The target was a copper amine oxidase N-terminal domain-containing protein from Paenibacillus.

Target sequence, possibly a single domain of the protein: MNYNGHAYVPIRFIGESLGLGVRYIDRDNVISIMNQPTNVDEVTKKAWLIQYRLNVGNDQKYVKELLGQPVAERTNDDMQKAGWRYDISPSSDYHYDGLNIDLKGLEQGKVGAQLIVNWTNESKVDKIELWYKDTKSGKIVTYYVYSDGSTAGAIYE

Starting minibinder sequence: QKKFDGEPEFIEIELKKVDNDDDDELYQLYIRIEFEDGVLIQKYDEPMPLEKALQKAIEIFKEFL

This is the structural model for those sequences.
């Protein structure tokens, strides 16, 4: 399944050594290269980090170095894999106890973005789910990475 | 000739694989530049081999950054 594996791996390594982000967008058959935005809000900054630096197969140490401590964790069980939740730009009085995306909180602006990271039994990133409110459009954007490395995204309406 | 109002906030380069009949894998380079008040999307150059496309993209980023 390595469509552009040889070229993609060298490109990502080179780009990241220069401070750029590189990712492959399966649906559009596109390699995206983007500089890290500066002087932007926290949601935009973290959304870039997640989309360009967080990958399936990353270990927990790397994810904590990238994003810090999660605000909620779930251990593995019969129905759901272990998972971590991150809240980005929550209001000072924001409370949410779940491991699922708080869509109502996002719609009401009580949290700027939420990230769910699921883990394999070997504590490697298995799935990535990001929902964020785009600060320019005000629309909620979704971003997923599945266990095979494929990605999906949409504007939630 | 493009006119920019203010400094760019960020740039995204997309390399899109071109459908072709040959064994050669060619990529079309597109540039997206985001400003506070707008966005510019521009098709850049002709389709080219991936390594050349990468080199061009890096040159653009070095000039921008």
């Amino acid at each position: 399944m390595n469509y552009n594996g040889h070229a993609y791996v060298p490109i990502r390594f080179i780009g990241e050594s220069l401070g750029l982000g590189v990712r492959y967008i399966d649906r559009d058959n596109v390699i995206s290269i983007m500089n890290q935005p500066t002087n932007v809000d926290e949601v935009t900054k973290k959304a870039w980090l997640i989309q360009y630096r967080l990958n399936v197969g990353n270990d927990q140490k790397y994810v904590k170095e990238l994003l810090g401590q999660p605000v909620a964790e779930r251990t593995n069980d019969d129905m759901q894999k272990a998972g971590w939740r991150y809240d980005i730009s929550p209001s000072s009085d924001y409370h949410y106890d779940g491991l699922n995306i708080d869509l109502k909180g996002l719609e009401q602006g009580k949290v700027g973005a939420q990230l769910i990271v699921n883990w394999t039994n070997e504590s490697k990133v298995d799935k990535i789910e990001l929902w964020y409110k785009d600060t320019k459009s005000g629309k909620i954007v979704t971003y997923y990475v599945y266990s095979d490395g494929s990605t999906a995204g949409a504007i939630y309406e | 000739q493009k006119k920019f109002d203010g400094e760019p906030e960020f740039i995204e380069i997309e390399l899109k694989k071109v459908d072709n009949d040959d064994d050669d894998e060619l990529y079309q380079l597109y540039i997206r530049i985001e400003f506070e008040d707008g966005v510019l999307i521009q098709k850049y150059d002709e389709p080219m081999p991936l390594e050349k496309a990468l080199q061009k993209a890096i040159e653009i980023f070095k000039e921008f950054l």

All structures and binding effects here were computed rather than measured, and they may be mistaken.

In trial 1, looking at the binder mutations E14->H, L15->Y and I58->Q, the predicted binding verdict was strongly unfavorable. In the starting design, which served as the reference, the binder's first strand paired with a target strand. Binder E14 lay against target V30, and binder L15 made a backbone hydrogen bond with target I31 while touching I33. From the binder's helix, I58 rested on target L18. The variant could not be placed reliably on the target, so its contacts offered no way to apportion blame, and it was discarded.

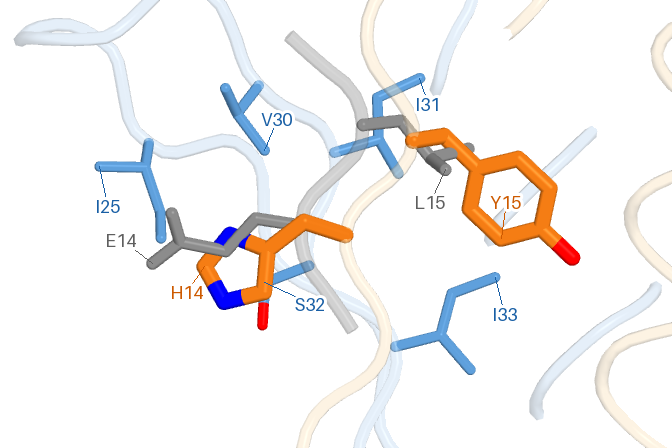
Binder L15->Y and E14->H near target V30, I31, S32 and I33, with old side chains in gray, new ones in orange and target residues in blue. Throughout, dashed lines are the polar contacts of just the one model drawn; some don't hold up in repeat predictions, and the text doesn't count them.

In trial 2, the computed outcome of L15->Y alone was a large destabilization of the complex. Again no dependable binding geometry emerged, and the reference stood. Tyrosine can make the same backbone hydrogen bonds as leucine, so the likely difficulty was fitting its larger, polar-tipped ring beside target I31 and I33.

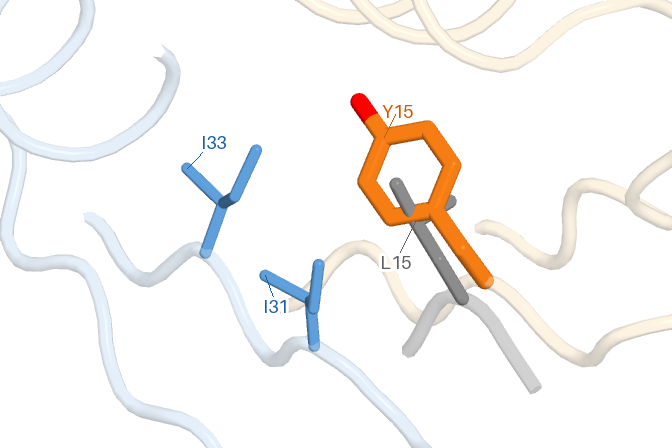
Binder L15->Y beside target I31 and I33.

In silico, E25->S with Y27->L, in trial 3, was expected to leave affinity about the same. Binder loop residue E25 had no lasting contact, and serine only brushed target Y3. On the binder's second strand, Y27 had grazed target I31, whereas leucine settled against Y3. Meanwhile binder K16 lost its hydrogen bond to the backbone of target D28. Small gains and losses may have cancelled, and neither mutation was kept.

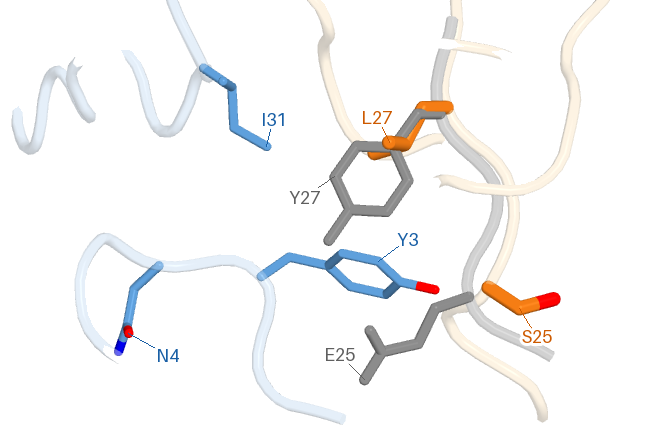
Binder Y27->L and E25->S with target Y3, N4 and I31.

For the E12->N, I13->F and F61->T variant of trial 4, predicted affinity declined steeply. Binder E12 had hydrogen-bonded to target S32 and leaned on M34, while binder I13 paired with the backbone of target I33. The ring of F61, on the binder's helix, had covered target L20, I33, M34 and N35. Threonine could hardly fill that space, but with three mutations and no trustworthy model of the complex, the cause remained open. The reference was unchanged.

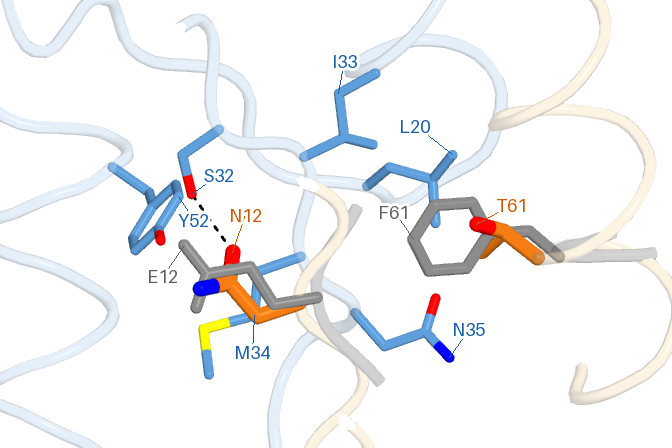
Binder E12->N and F61->T with target L20, S32, I33, M34 and N35.

In trial 5, looking at F64->Y, the computed verdict was favorable, and the variant became the reference. Near the end of the binder's helix, F64 had only skimmed target N35, and tyrosine held no persistent target contact. Elsewhere, binder E9 gained a backbone hydrogen bond with target T38, extending the strand pairing. Any benefit of the added hydroxyl therefore seemed indirect, since the local contacts did not explain it.

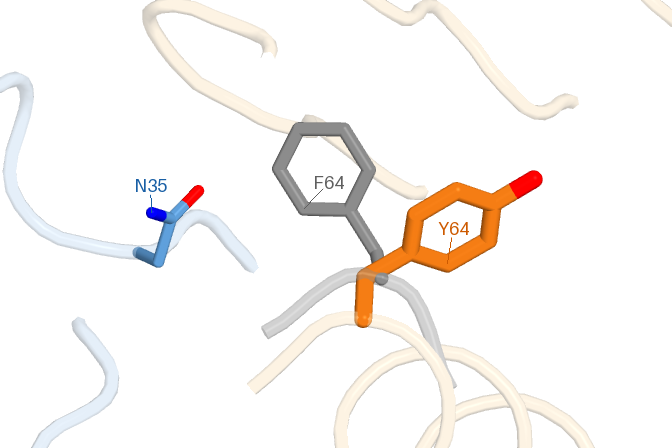
Binder F64->Y near target N35.

The modelled outcome of F10->Y with E14->D, in trial 6, was an essentially unchanged complex. On the binder's first strand, tyrosine lay on target M34 and P37 just as phenylalanine had. Binder E14 had made only glancing contact with target V30 and I31, whereas the shorter aspartate sat against V30 and hydrogen-bonded to S32. Binder K17 also paired with the backbone of target N29. These added bonds brought no clear predicted advantage, and the variant was set aside.

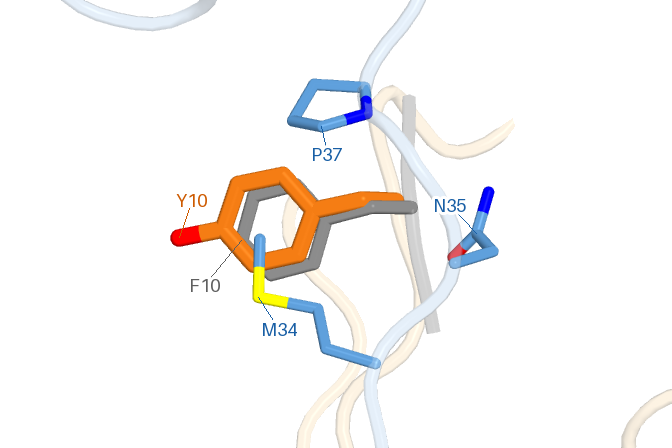
Binder F10->Y with target M34, N35 and P37.

In silico, F10->Y with L54->I, in trial 7, was not expected to alter affinity appreciably. The aromatic ring again met target M34 and P37, and isoleucine at binder helix position 54 kept leucine's contact with target I11. Both mutations preserved the general character of the side chain, which probably explained the tolerance. The reference remained that of trial 5.

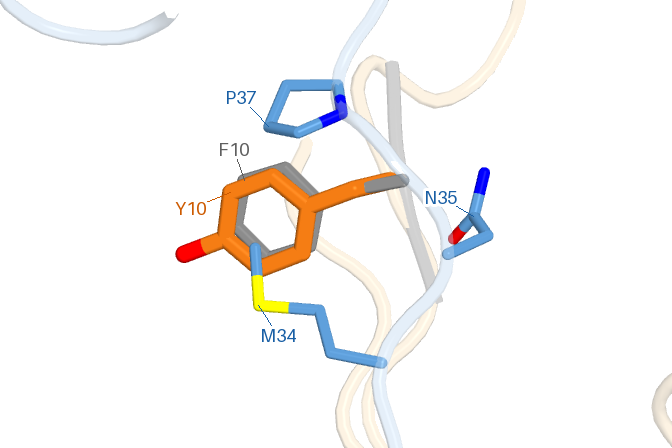
Binder F10->Y beside target M34, N35 and P37.

For the L15->A, L50->Y and I58->M variant of trial 8, computed affinity declined. Binder A15 retained the backbone bond to target I31. On the binder's helix, L50 had touched target A7 and I11, while tyrosine touched A7 and I31 and hydrogen-bonded to the A7 backbone. At binder position 58, methionine exchanged target L18 for L20 and I33. Lost bulk on the strand or rearranged packing beneath the helix could have been responsible, and none of the mutations was retained.

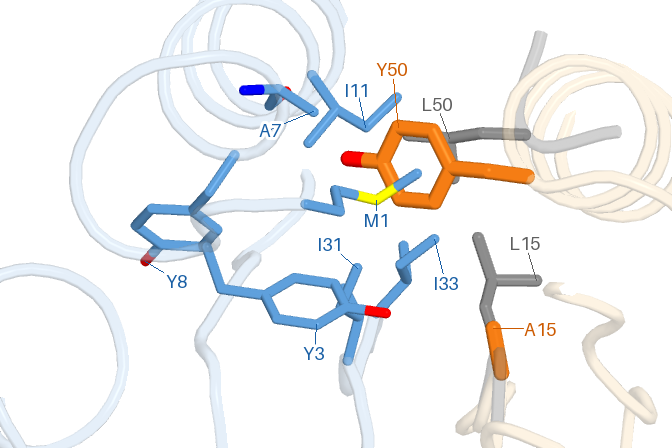
Binder L50->Y and L15->A with target A7, I11, I31 and I33.

In trial 9, looking at L50->I and F61->M, the predicted verdict was unfavorable. Binder I50 kept target I11 but lost A7, and binder M61 kept target L20, M34 and N35 but lost I33. Although binder L54 gained target I14, the backbone bond between binder E9 and target T38 disappeared. Both replacements were hydrophobic, which suggested that shape also mattered at one or both positions. The reference was retained.

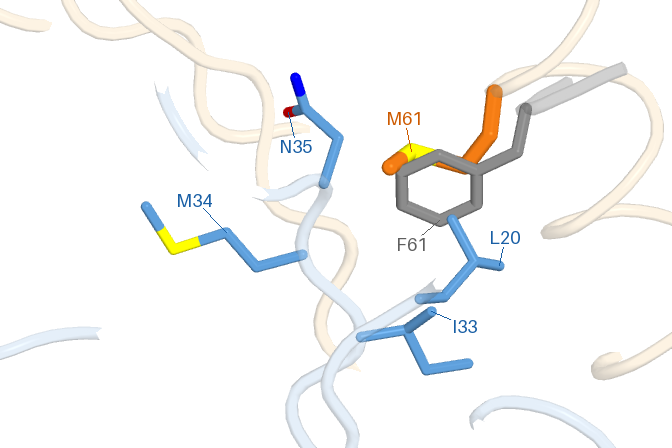
Binder F61->M among target L20, I33, M34 and N35.

In trial 10, the computed outcome of E14->D alone was a complex of about the same stability. As in trial 6, aspartate replaced a light touch on target V30 and I31 with firmer contact on V30 and a hydrogen bond to S32, and binder K17 paired with target N29. Polar groups give up bonds to water when they bond to each other, which may be why so little changed. The mutation was not adopted in this trial.

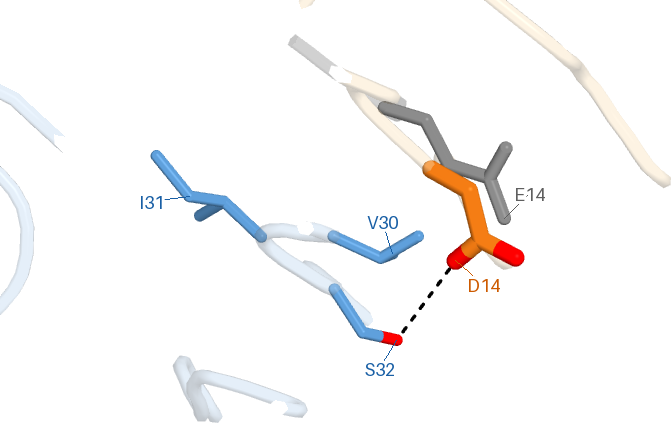
Binder E14->D with target V30, I31 and S32.

In silico, E9->Q with F10->Y, in trial 11, was expected to raise affinity, and both mutations entered the reference. Binder E9 had paired with the backbone of target T38, touched V40 and formed a salt bridge with K136. Glutamine kept the T38 and V40 contacts, hydrogen-bonded to K136 and added a bond to the backbone of target N39, plausibly because an amide can donate hydrogen bonds as a carboxylate cannot. Binder Y10 stayed on target M34 and P37, and binder E34 gained packing against target K136. The earlier neutral variants containing F10->Y pointed toward glutamine as the useful change, although it was never tested alone.

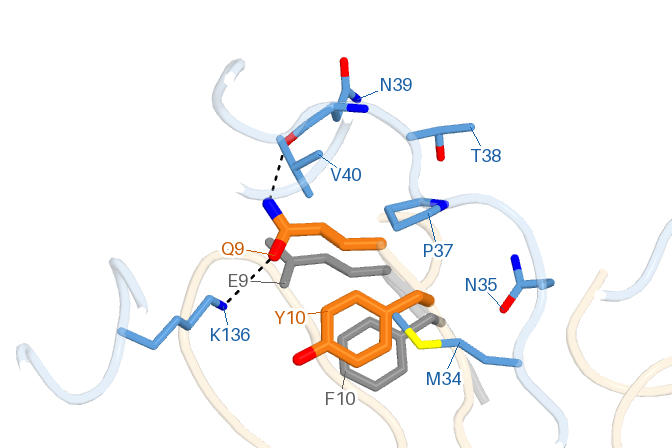
Binder E9->Q and F10->Y with target M34, P37, T38, N39, V40 and K136.

For the P8->D variant of trial 12, predicted affinity fell sharply. P8, in the loop leading into the binder's first strand, had scarcely reached target T38, and aspartate made only faint contact with T38, N39 and V40. Its neighbor Q9, however, lost its hold on those same target residues. Proline restricts the backbone and may have kept the start of the strand positioned for pairing, so that it mattered despite touching little. The reference kept P8.

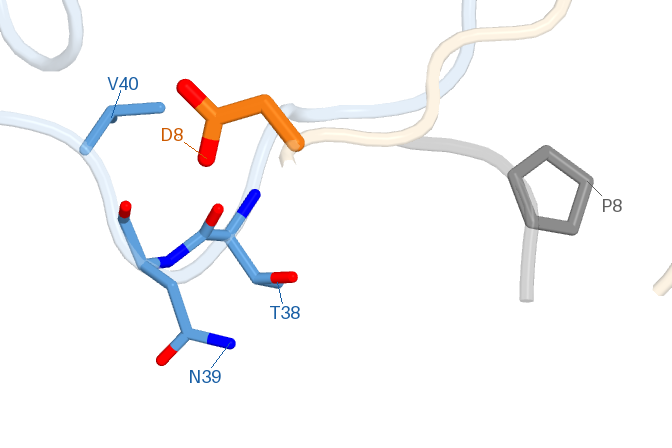
Binder P8->D near target T38, N39 and V40, with the old binder superimposed on the new pose.

The modelled outcome of E12->G with I58->V, in trial 13, was severe destabilization, and the pair was rejected. No credible bound arrangement was obtained. Glycine removed the side chain that had met target S32 and M34, and it generally suits strands poorly. Valine shortened the helix side chain that had reached target L18. Either change could have contributed.

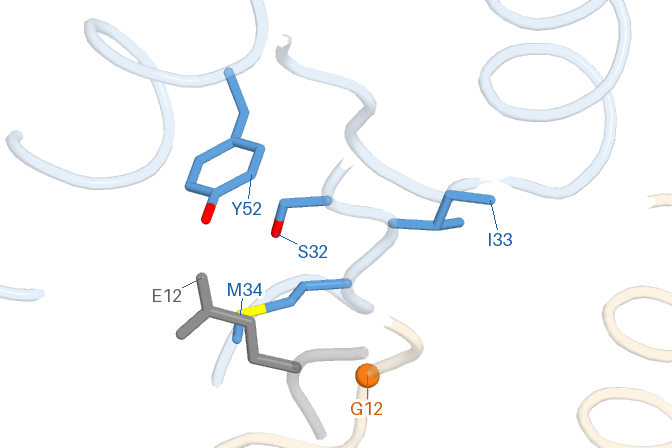
Binder E12->G with target S32, I33, M34 and Y52.

In trial 14, looking at K2->N and E12->K, the predicted verdict was favorable, and the variant became the reference. Neither residue at binder loop position 2 engaged the target consistently. Binder K12 still lay along target M34, but it gave up the hydrogen bond to S32 and brought a positive charge close to target R23. Binder L50 also lost target A7. These contacts did not account for the gain, though they indicated that the bond from position 12 to S32 was dispensable.

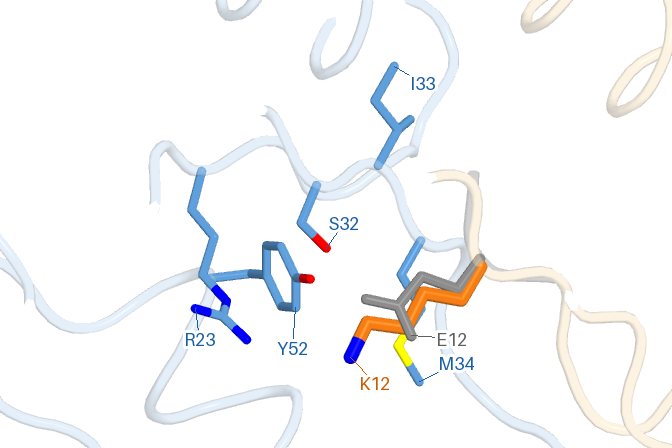
Binder E12->K with target R23, S32 and M34.

In silico, P8->W with L65->Y, in trial 15, was expected to lower affinity greatly. Tryptophan lost even proline's slight contact with target T38. At the binder's C-terminus, L65 had nestled against target N35, which tyrosine hardly reached. The result agreed with the earlier cost of replacing P8, but the two mutations were not separated, and both were dropped.

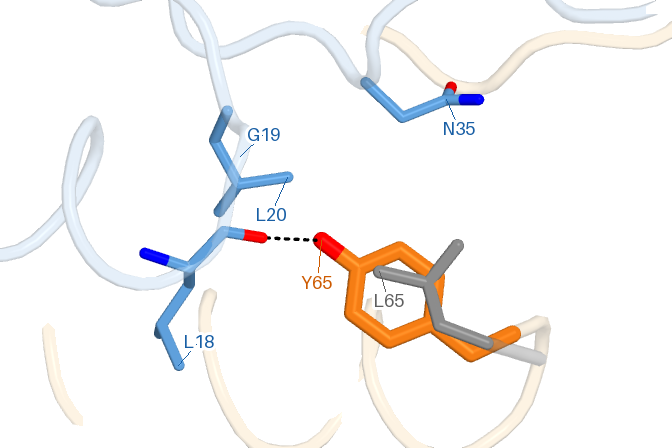
Binder L65->Y near target L18, G19, L20 and N35.

For the Q9->K and L54->E variant of trial 16, computed affinity declined. Binder K9 preserved the backbone bond with target T38 but lost glutamine's contacts with N39, V40 and K136. Target K136 also lost its packing with binder E34 and its bond to the backbone of binder F35, perhaps through repulsion between the lysines. Binder E54 still touched target I11, placing a charge against a hydrocarbon side chain. New contacts from binder L15 to target I33 and from binder I58 to target I14 apparently did not compensate, and the reference stood.

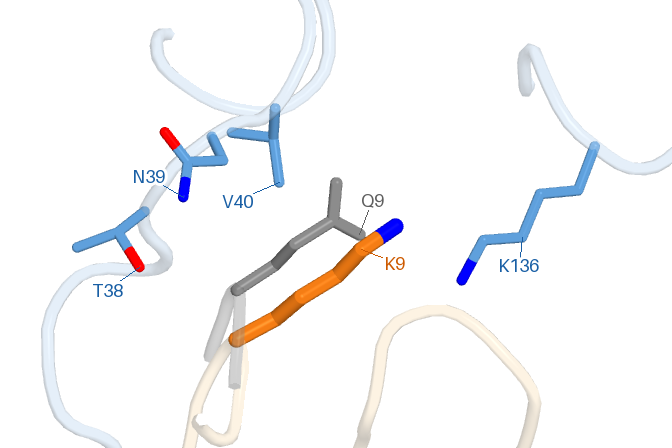
Binder Q9->K with target T38, N39, V40 and K136.

In trial 17, the predicted outcome of I11->Y, L15->V and E34->D was a much less stable complex. Binder Y11 maintained the backbone bonding to target N35. Binder V15 remained paired with target I31 but no longer packed against it, and D34, on the second strand, likewise kept its salt bridge to target K136 without the packing. Binder L54 gained target A7 and I31, while binder L65 left target N35. Intact strand pairing thus appeared insufficient when the side chains fitted differently, and the variant was discarded.

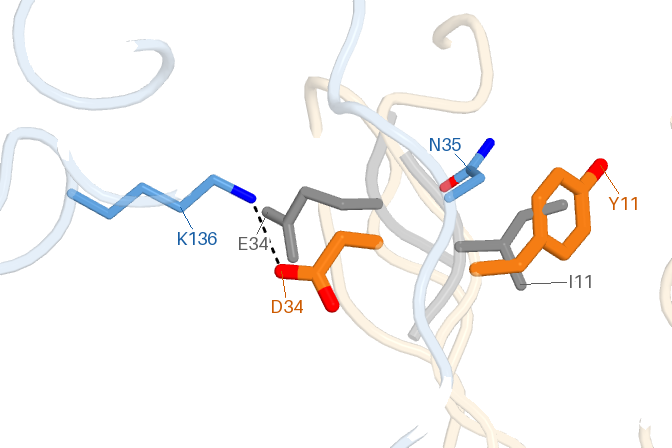
Binder I11->Y and E34->D with target N35 and K136.

In trial 18, looking at K16->T, the computed verdict was neutral. Toward the end of the binder's first strand, threonine rested on target V30 as lysine had. A little nonpolar surface seemed enough for this contact, with no need for a charge. The reference kept lysine.

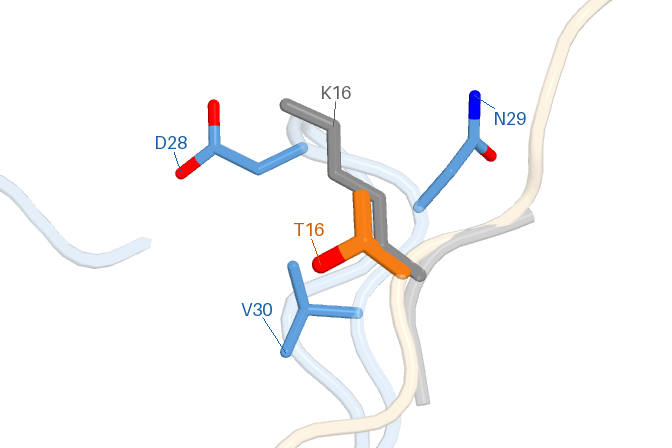
Binder K16->T with target D28, N29 and V30.

The modelled outcome of I11->V, E14->D and E34->K, in trial 19, was a more stable complex, and all three mutations were carried forward. Binder V11 preserved the backbone bonding to target N35, and binder D14 added a hydrogen bond to target S32 while staying against V30 and S32. Binder K34 abandoned the salt bridge and packing with target K136, and binder Q9 lost target N39, V40 and K136. On the helix, binder L54 gained target F13. Since E14->D had been neutral in an earlier reference and the other mutations were not isolated, none could be credited individually.

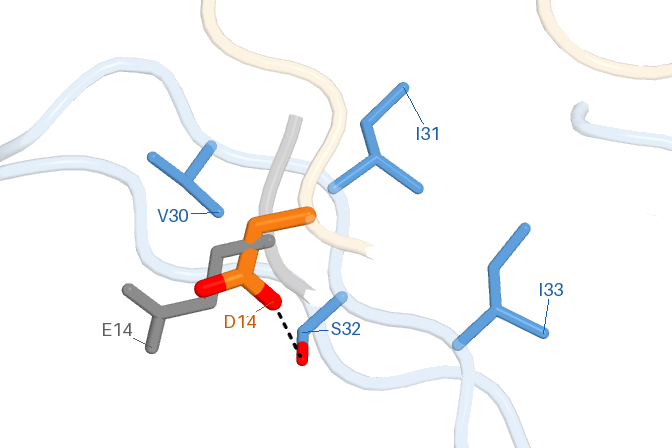
Binder E14->D with target V30, I31, S32 and I33.

The trial 19 variant was the best design overall, with a confidently modelled interface and far better predicted binding than the start. It carried K2->N, E9->Q, F10->Y, I11->V, E12->K, E14->D, E34->K and F64->Y.

Final sequence: QNKFDGEPQYVKIDLKKVDNDDDDELYQLYIRIKFEDGVLIQKYDEPMPLEKALQKAIEIFKEYL

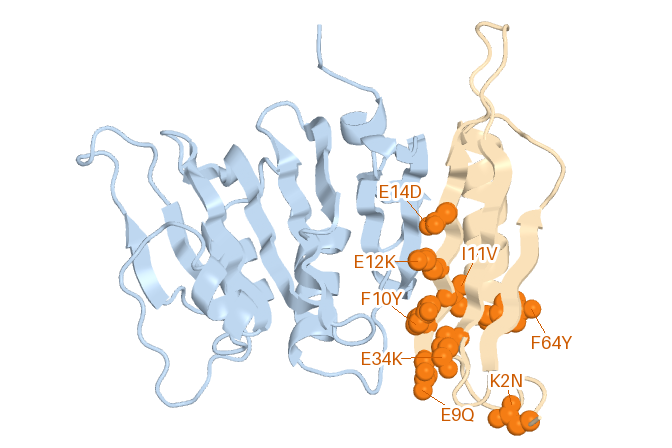
The whole final complex, with the target in pale blue, the binder in pale orange and the side chains that differ from the start as orange spheres.

Taken together, the predictions favored a binder that laid a strand alongside the target's own, with binder Q9, V11, I13, L15 and K17 pairing through the backbone with target T38, N35, I33, I31 and N29, respectively. On the binder, they favored proline at position 8 to lead into that strand, probably glutamine at 9, and leucine at 15. Either phenylalanine or tyrosine at 10 served to cover target M34 and P37, and a long side chain at 12 lay along M34. Position 14 accepted either acidic residue, and 16 accepted lysine or threonine. Salt bridges to target K136 were not required.

The binder's helix supplied the hydrophobic part of the interface, with L54 on target V9 and F13, I58 on target F13 and I14, and F61 on target L20, I33 and M34. The favored designs kept branched aliphatic residues at 54 and 58 and an aromatic ring at 61, and tyrosine at 64 helped without steady contact. The clearest things to avoid were tyrosine at 15 and aspartate in place of P8, each predicted to be very costly alone. With less certainty, because they came only in combinations, the predictions also disfavored glycine or asparagine at 12, smaller residues at 15, and polar or charged residues on the helix's binding face.